# Substitutions in a nanobody against a Phyllobacterium DUF1902 domain-containing protein

The target is a DUF1902 domain-containing protein from Phyllobacterium: MKKHTPSFVVSVFEEDGQWIAVNDDLPIATEAPSYSELLERVWEIAPEMAVLNGWVSDPKKLRLRFYIETDNSTAKAL

The starting nanobody, numbered sequentially along its chain: QVQLQESGGGLVQPGGSLRLSCAASGRSLSGAVGSWFRQAPGKEREFVAVALGSTGRTFYADSVQGRFTVSRDDAKNTVYLQMNSLKPEDTAVYYCAIAGLRDDGKYYFYWGQGTQVTVSS

Backbone model:
């Protein structure tokens, strides 16, 4: 049976000069000192995780959306 | 190659406590991000907790805030999850994940095999 979900929402928030990214399904949790560096780190690891977990067969087919949580009190629950 | 070995799962009564361990081998955890996820039968996987490598700051899912504590022991190359006041809804396979920089400057993310936690009377 072939079932896959090539699109994932990565939750992003910033606290005390660190940017954090989390996605439950890939999965990933990582950090970086800037948003642009965070995106680079997410794109370095997420395609491999998606292949390893059977979400995609081709890492180039992985699609991510980034949801930036700028109101921080709710983001800490993630 | 990093290998992660989770341990400490088991059967516990509601209100009880467990401490999960995630021992890393093949790479030092110093500076790495350590995290925990879980997946209950028939449900989607969910984030539980993360300990940042940069500051040591910790963040938790709303459902475990105040009951679970993530920590690390760099001398033992191990990440821990202390789970207190356990509830039946905490029943799940718990997975450790580690992220950091390799010696070649590339970022890595490694995933453990999971340890079963069952909370039932």
């Amino acid at each position: 049976m072939k079932k896959h979900t090539p699109s994932f929402v990565v939750s992003v928030f910033e606290e005390d000069g660190q940017w954090i990214a989390v996605n439950d399904d890939l999965p990933i949790a990582t950090e970086a000192p800037s948003y642009s560096e965070l995106l680079e780190r997410v794109w370095e690891i997420a395609p491999e995780m998606a292949v390893l977990n059977g979400w995609v067969s081709d890492p180039k087919k992985l699609r991510l959306r980034f949801y930036i949580e700028t109101d921080n009190s709710t983001a800490k629950a993630l | 190659q990093v290998q992660l070995q989770e341990s400490g799962g088991g059967l516990v009564q509601p209100g009880g406590s467990l401490r999960l361990s995630c021992a890393a081998s093949g790479r030092s955890l110093s500076g790495a991000v350590g995290s925990w996820f879980r997946q209950a039968p028939g449900k989607e996987r969910e984030f539980v907790a993360v300990a940042l490598g940069s500051t040591g700051r910790t963040f938790y899912a709303d459902s475990v805030q105040g009951r679970f504590t993530v920590s690390r022991d760099d001398a033992k190359n191990t990440v821990y999850l202390q789970m207190n006041s356990l509830k039946p809804e905490d029943t799940a396979v718990y997975y450790c994940a580690i992220a950091g920089l390799r010696d070649d400057g590339k970022y890595y993310f490694y995933w453990g095999q999971g340890t079963q936690v069952t909370v039932s009377s």

All structures and binding outcomes here are computed predictions, and none comes from an assay.

## Serine in place of Leu52

This mutant has serine in place of Leu52 in CDR2, and predicted binding is diminished. Leucine rests against the target's Ile20 and Glu31, whereas the mutant has no reliable pose. Serine is probably too small and polar to cover Ile20. The starting design remains the template, the best design so far, on which each mutant is built.

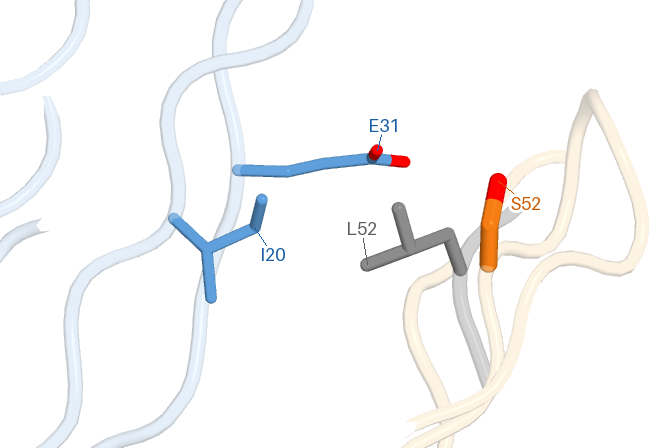
Serine (orange) in place of Leu52 (gray), overlaid on the template's pose, with target Ile20 and Glu31 in blue. These views use one predicted model apiece and draw its polar contacts as dashes; the text follows the consensus of the predictions, so the two can differ.

## Asparagine in place of Leu52

Against the template, asparagine in place of Leu52 likely loses on binding. Its placement on the target is uncertain. Asparagine is close to leucine in size, which suggests that the contact with target Ile20 depends on hydrophobic character. Leucine stays.

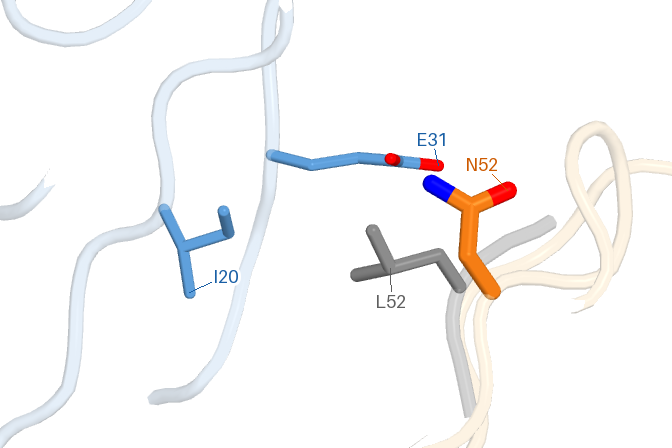
Asparagine in place of Leu52, overlaid on the template's pose beside target Ile20 and Glu31.

## Isoleucine in place of Val33

Carrying isoleucine in place of Val33 in CDR1, the binder is predicted to bind less well than the template. Valine lies against target Glu31, and the mutant finds no convincing pose. There may be little room for an extra carbon, and valine is retained.

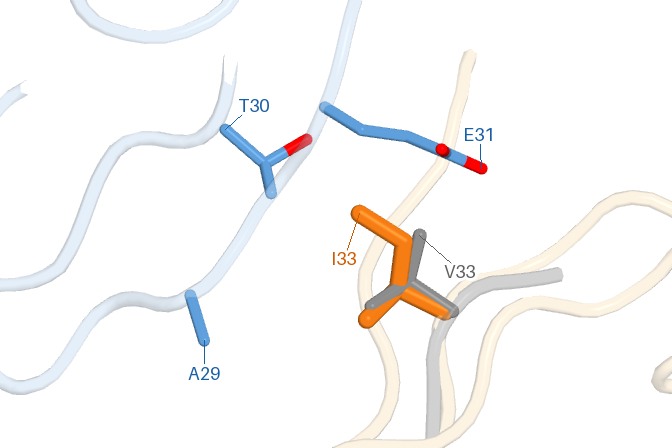
Isoleucine in place of Val33, overlaid on the template's pose beside target Ala29, Thr30 and Glu31.

## Aspartate in place of Phe109

Aspartate in place of Phe109 in CDR3 impairs modelled binding. The ring covers Ile45 and Met49 on a target helix, while the mutant cannot be placed reliably. Burying a charge against these nonpolar side chains is probably costly. The template is unchanged.

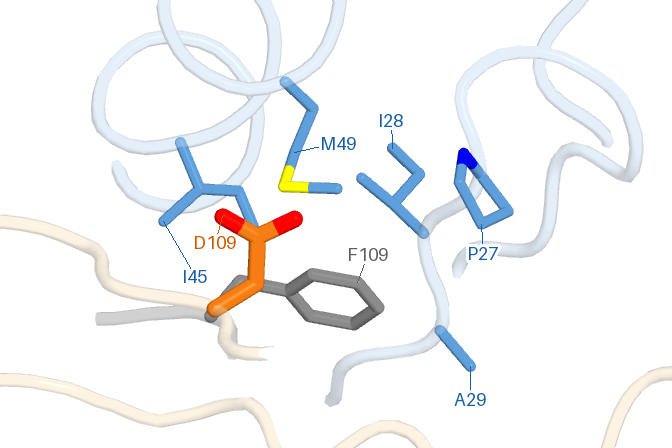
Aspartate in place of Phe109, overlaid on the template's pose near target Pro27, Ala29, Ile45 and Met49.

## Lysine in place of Leu52, histidine in place of Ala99

This mutant has lysine in place of Leu52 and histidine in place of Ala99; predicted binding falls. Leucine meets target Ile20 and Glu31, while the CDR3 alanine has no consistent partner. The mutant lacks a dependable pose, and either the new charge or the added bulk could be responsible. Neither is kept.

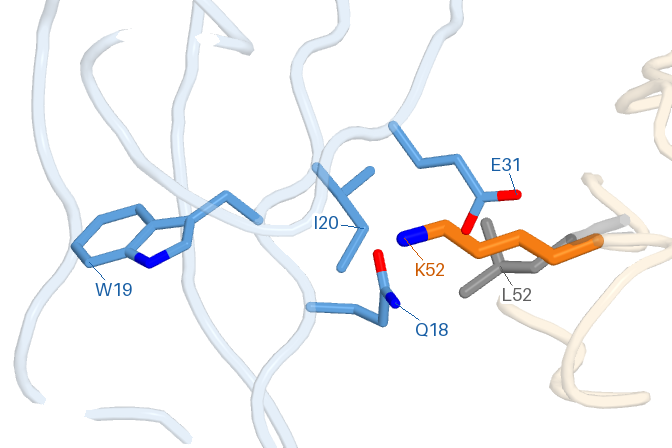
Lysine in place of Leu52, overlaid on the template's pose near target Gln18, Trp19, Ile20 and Glu31.

## Methionine in place of Tyr107, serine in place of Tyr108

Against the template, methionine in place of Tyr107 with serine in place of Tyr108 likely wins on binding by a wide margin. In CDR3, Met107 gives up tyrosine's hydrogen bond to target Thr30 and its packing against target Glu44. It keeps the backbone hydrogen bond to that glutamate and still lies along target Arg41 and Ile45. Tyr108 has no stable contact, and its replacement only grazes target Ile45.

Elsewhere, binder Val33 and Ala99 now reach target Thr30, and binder Lys106 meets target Glu44. Removing the rings may let the surfaces settle closer, though neither substitution can be credited alone. This mutant becomes the template.

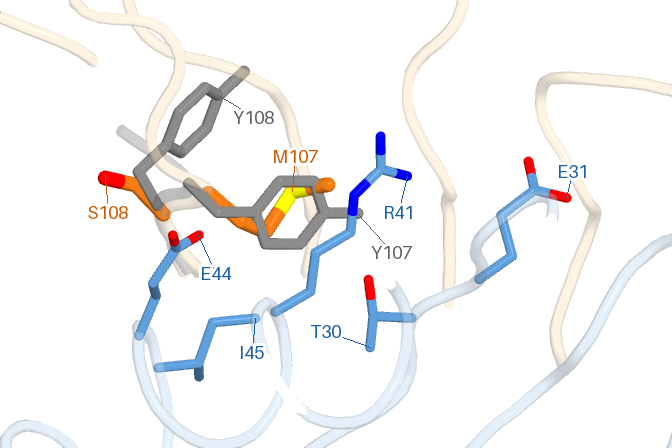
Methionine and serine in place of Tyr107 and Tyr108, with target Thr30, Arg41, Glu44 and Ile45.

## Valine in place of Ala99

Carrying valine in place of Ala99, the binder is expected to bind far less well than the new template. Alanine now sits against target Thr30, and the mutant yields no trustworthy pose. A branched side chain probably crowds this close approach, so alanine stays.

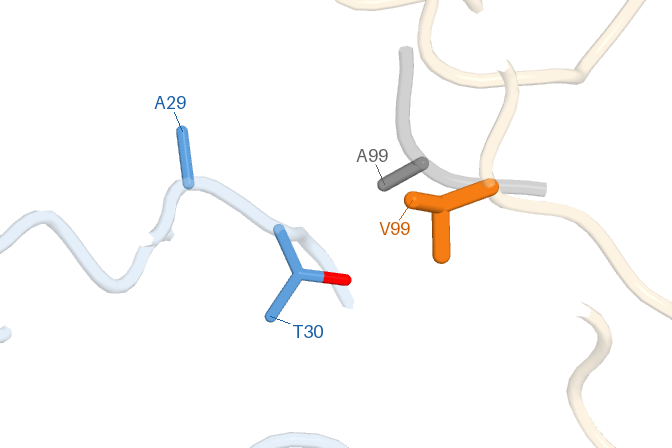
Valine in place of Ala99, with target Ala29 and Thr30.

## Glutamine in place of Phe109

Glutamine in place of Phe109 is worth a look, because it improves predicted binding. In the template, the ring touches target Pro27, Ile28, Ala29, Ile45 and Met49. Glutamine keeps the Ile45 contact and hydrogen-bonds to the target backbone at Pro27 and Ala29. Its neutral amide can donate hydrogen bonds, which charged aspartate cannot, and this may explain their opposite outcomes.

Binder Ser54 also gains a hydrogen bond to target Gln18, while binder Ala99 eases away from target Thr30. This mutant becomes the template.

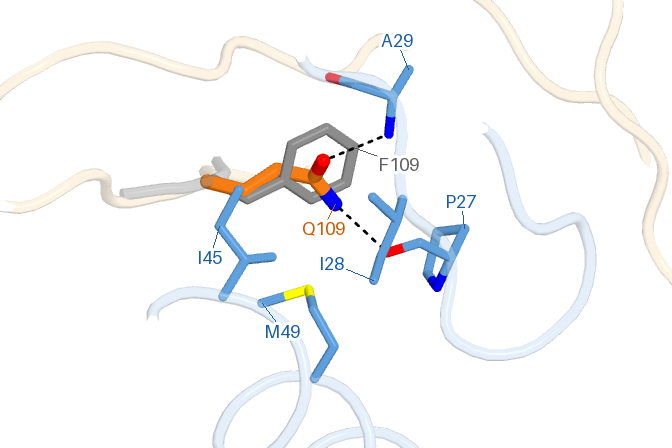
Glutamine in place of Phe109, with target Pro27, Ile28, Ala29, Ile45 and Met49.

## Tryptophan in place of Ala99

This mutant has tryptophan in place of Ala99, and computed binding is greatly diminished. Alanine only brushes target Ala29, Thr30 and Ile45, but light contact need not mean spare room. As with valine, no reliable pose emerges, suggesting a gap too narrow for larger residues. Alanine is retained.

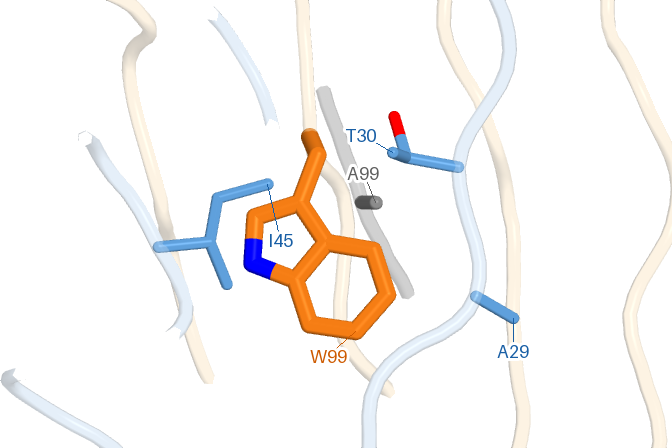
Tryptophan in place of Ala99, with target Ala29, Thr30 and Ile45.

## Threonine in place of Val33, phenylalanine in place of Leu52

Against the template, threonine in place of Val33 with phenylalanine in place of Leu52 likely loses heavily on binding. Valine presses on target Thr30 and Glu31, whereas threonine only skims Ala29 and Glu31. Phenylalanine keeps leucine's partners and adds target Ala29 and Thr30.

The binder shifts, however. Its framework Phe37 leaves target Ala29, and its Arg45 loses a hydrogen bond to the backbone of target Asp25. New contacts, including binder Glu44 against target Trp55, apparently do not compensate. Either substitution could drive the movement, and both are dropped.

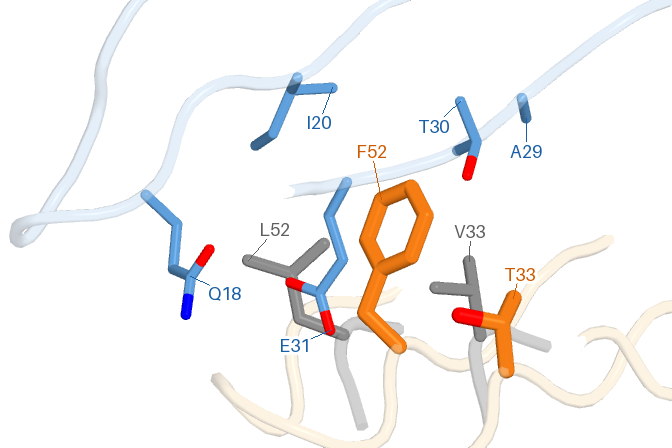
Threonine and phenylalanine in place of Val33 and Leu52, with target Ile20, Ala29, Thr30 and Glu31.

## Phenylalanine in place of Leu52, tyrosine in place of Arg57

Carrying phenylalanine in place of Leu52 and tyrosine in place of Arg57, the binder is severely impaired in predicted binding. Its pose is unresolved. Tyrosine cannot reproduce arginine's salt bridges to target Glu15 and Asp16, and phenylalanine may fit less well than leucine against target Ile20 and Glu31. The effects cannot be separated, and the template stands.

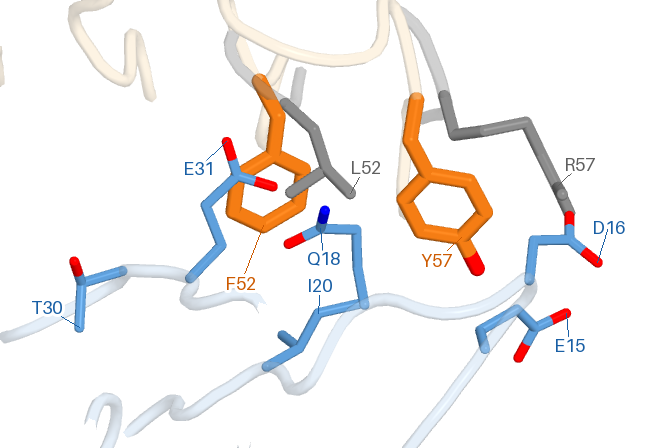
Phenylalanine and tyrosine in place of Leu52 and Arg57, with target Glu15, Asp16, Ile20 and Glu31.

## Lysine in place of Arg57

Lysine in place of Arg57 hardly moves modelled binding. It preserves the salt bridges from CDR2 to target Glu15 and Asp16 and adds packing against the latter. Positive charge seems to matter more than which residue supplies it. The template keeps arginine.

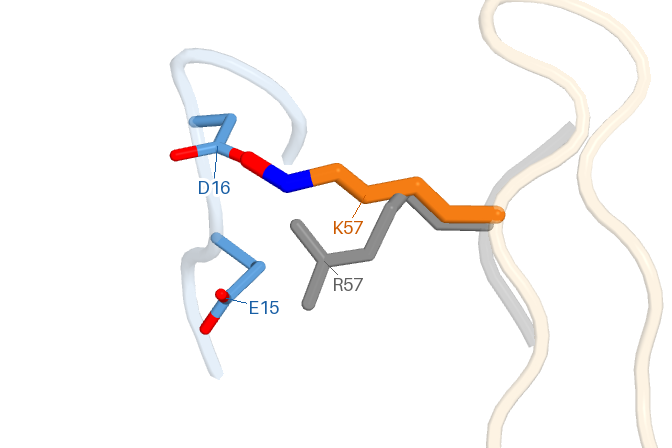
Lysine in place of Arg57, with target Glu15 and Asp16.

## Serine in place of Thr55

This mutant has serine in place of Thr55 in CDR2; predicted binding is essentially preserved. Threonine just grazes target Gln18 and serine has no lasting contact, consistent with a peripheral position. Binder Phe37 and Trp111 gain contacts with target Asp24 and Leu52, respectively, without evident benefit. Threonine stays.

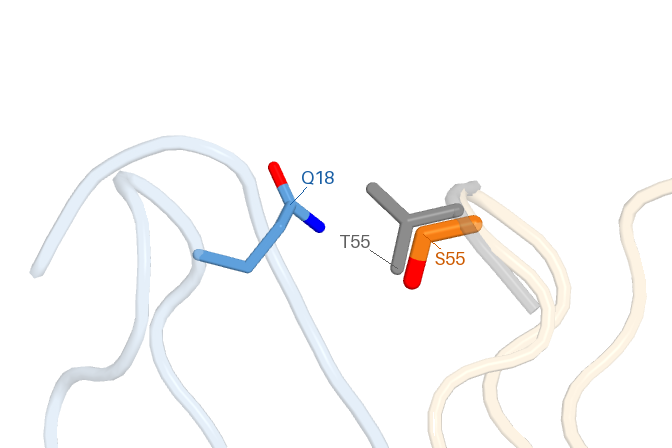
Serine in place of Thr55, with target Gln18.

## Aspartate in place of Phe59, glycine in place of Ser108

Against the template, aspartate in place of Phe59 with glycine in place of Ser108 likely binds far more weakly. The CDR2 ring covers target Phe13, Glu15 and Ile20, while serine lightly touches target Ile45. No dependable pose remains. Aspartate could forfeit nonpolar packing and repel target Glu15, and glycine could loosen CDR3. Neither is carried forward.

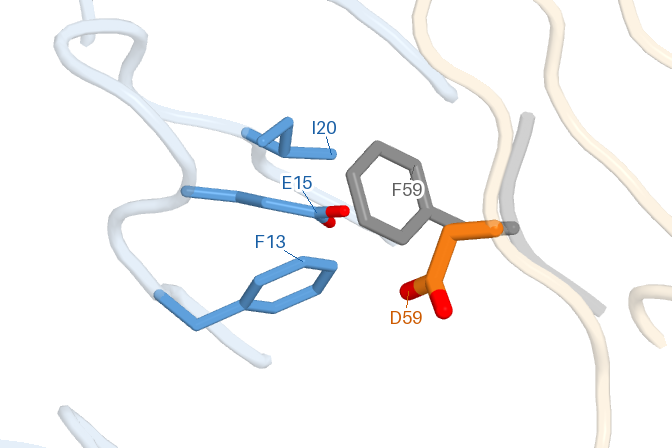
Aspartate in place of Phe59, with target Phe13, Glu15 and Ile20.

## Tyrosine in place of Val33, arginine in place of Gln109

Carrying tyrosine in place of Val33 and arginine in place of Gln109, the binder is predicted to be much weaker than the template. It has no credible placement. Tyrosine may overfill valine's space against target Thr30 and Glu31, and arginine may be too long to reproduce glutamine's bonds to the target backbone. Either could account for the loss, and both are discarded.

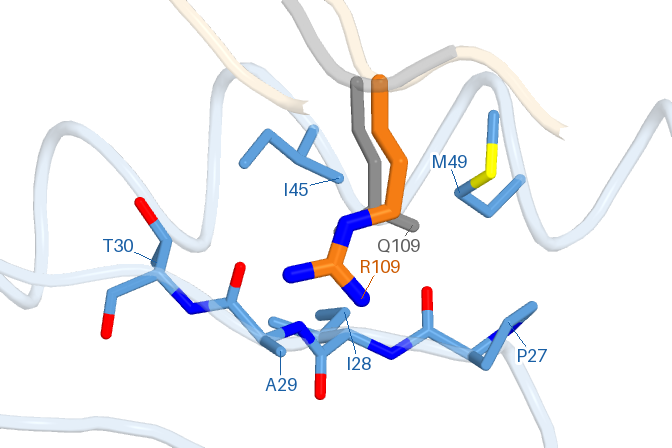
Arginine in place of Gln109, overlaid on the template's pose near target Pro27, Ala29, Ile45 and Met49.

## Tyrosine in place of Ser54, leucine in place of Gln109

Tyrosine in place of Ser54 with leucine in place of Gln109 sharply impairs computed binding. Tyrosine keeps the backbone hydrogen bond to target Glu31 but trades serine's side-chain bonds to target Gln18 and Glu31 for packing alone. Leucine loses glutamine's bonds to the target backbone and rests on target Glu48 and Met49. The binder moves, and its Val33 leaves target Glu31. Lost hydrogen bonds at either position could explain the result. The template is unchanged.

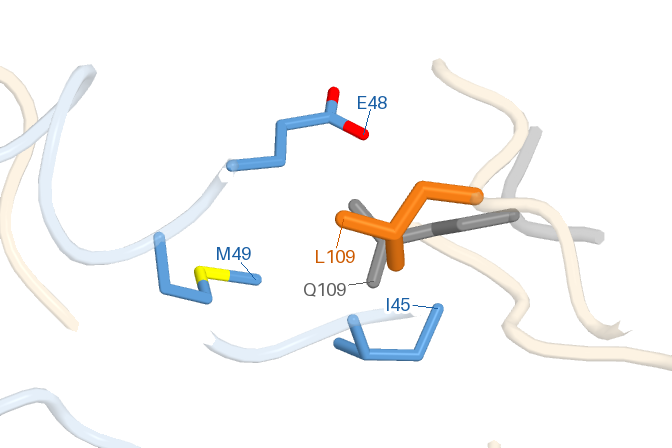
Leucine in place of Gln109, with the template overlaid on the mutant's pose near target Ile45, Glu48 and Met49.

## The final design and what the target wants

The best design overall is: QVQLQESGGGLVQPGGSLRLSCAASGRSLSGAVGSWFRQAPGKEREFVAVALGSTGRTFYADSVQGRFTVSRDDAKNTVYLQMNSLKPEDTAVYYCAIAGLRDDGKMSQYWGQGTQVTVSS

It carries methionine in place of Tyr107, serine in place of Tyr108 and glutamine in place of Phe109, and is predicted to bind far better than the starting design, with a confidently modelled interface.

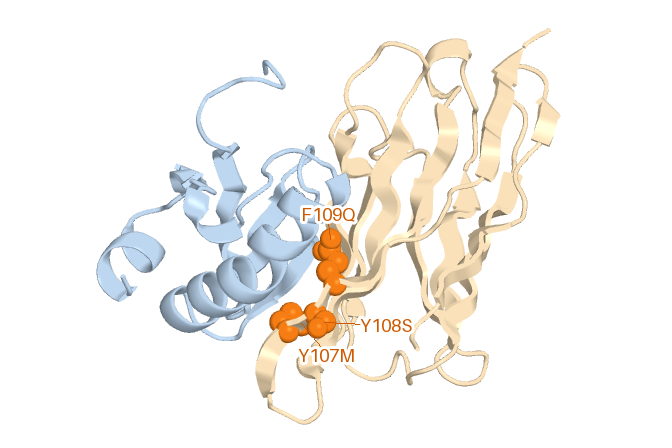
The final complex, with the target pale blue, the binder pale orange and the substituted side chains as orange spheres.

In CDR2, the predictions favor hydrophobic Leu52 and Phe59 over target Ile20, with polar contacts alongside. Binder Gly53 and Ser54 hydrogen-bond to target Glu31, and either arginine or lysine at binder position 57 pairs with target Glu15 and Asp16. Binder position 55 accepts threonine or serine.

In CDR3, they favor Met107 and Ser108, tested as a pair, beside the target helix, and a neutral amide at 109 to bond with the backbone of target Pro27 and Ala29. Compact Val33 and Ala99 suit the binder's close approach to the strand around target Thr30. Framework Phe37, Arg45, Phe47 and Trp111 engage the region around target Asp24 to Pro27, though no substitution tests them.

The predictions argue against extra bulk at binder positions 33 and 99, polar residues at 52 and aspartate at 109. Phenylalanine at 52, tyrosine at 54 or 57, aspartate at 59, and arginine or leucine at 109 also warrant caution, although each appears only alongside another substitution.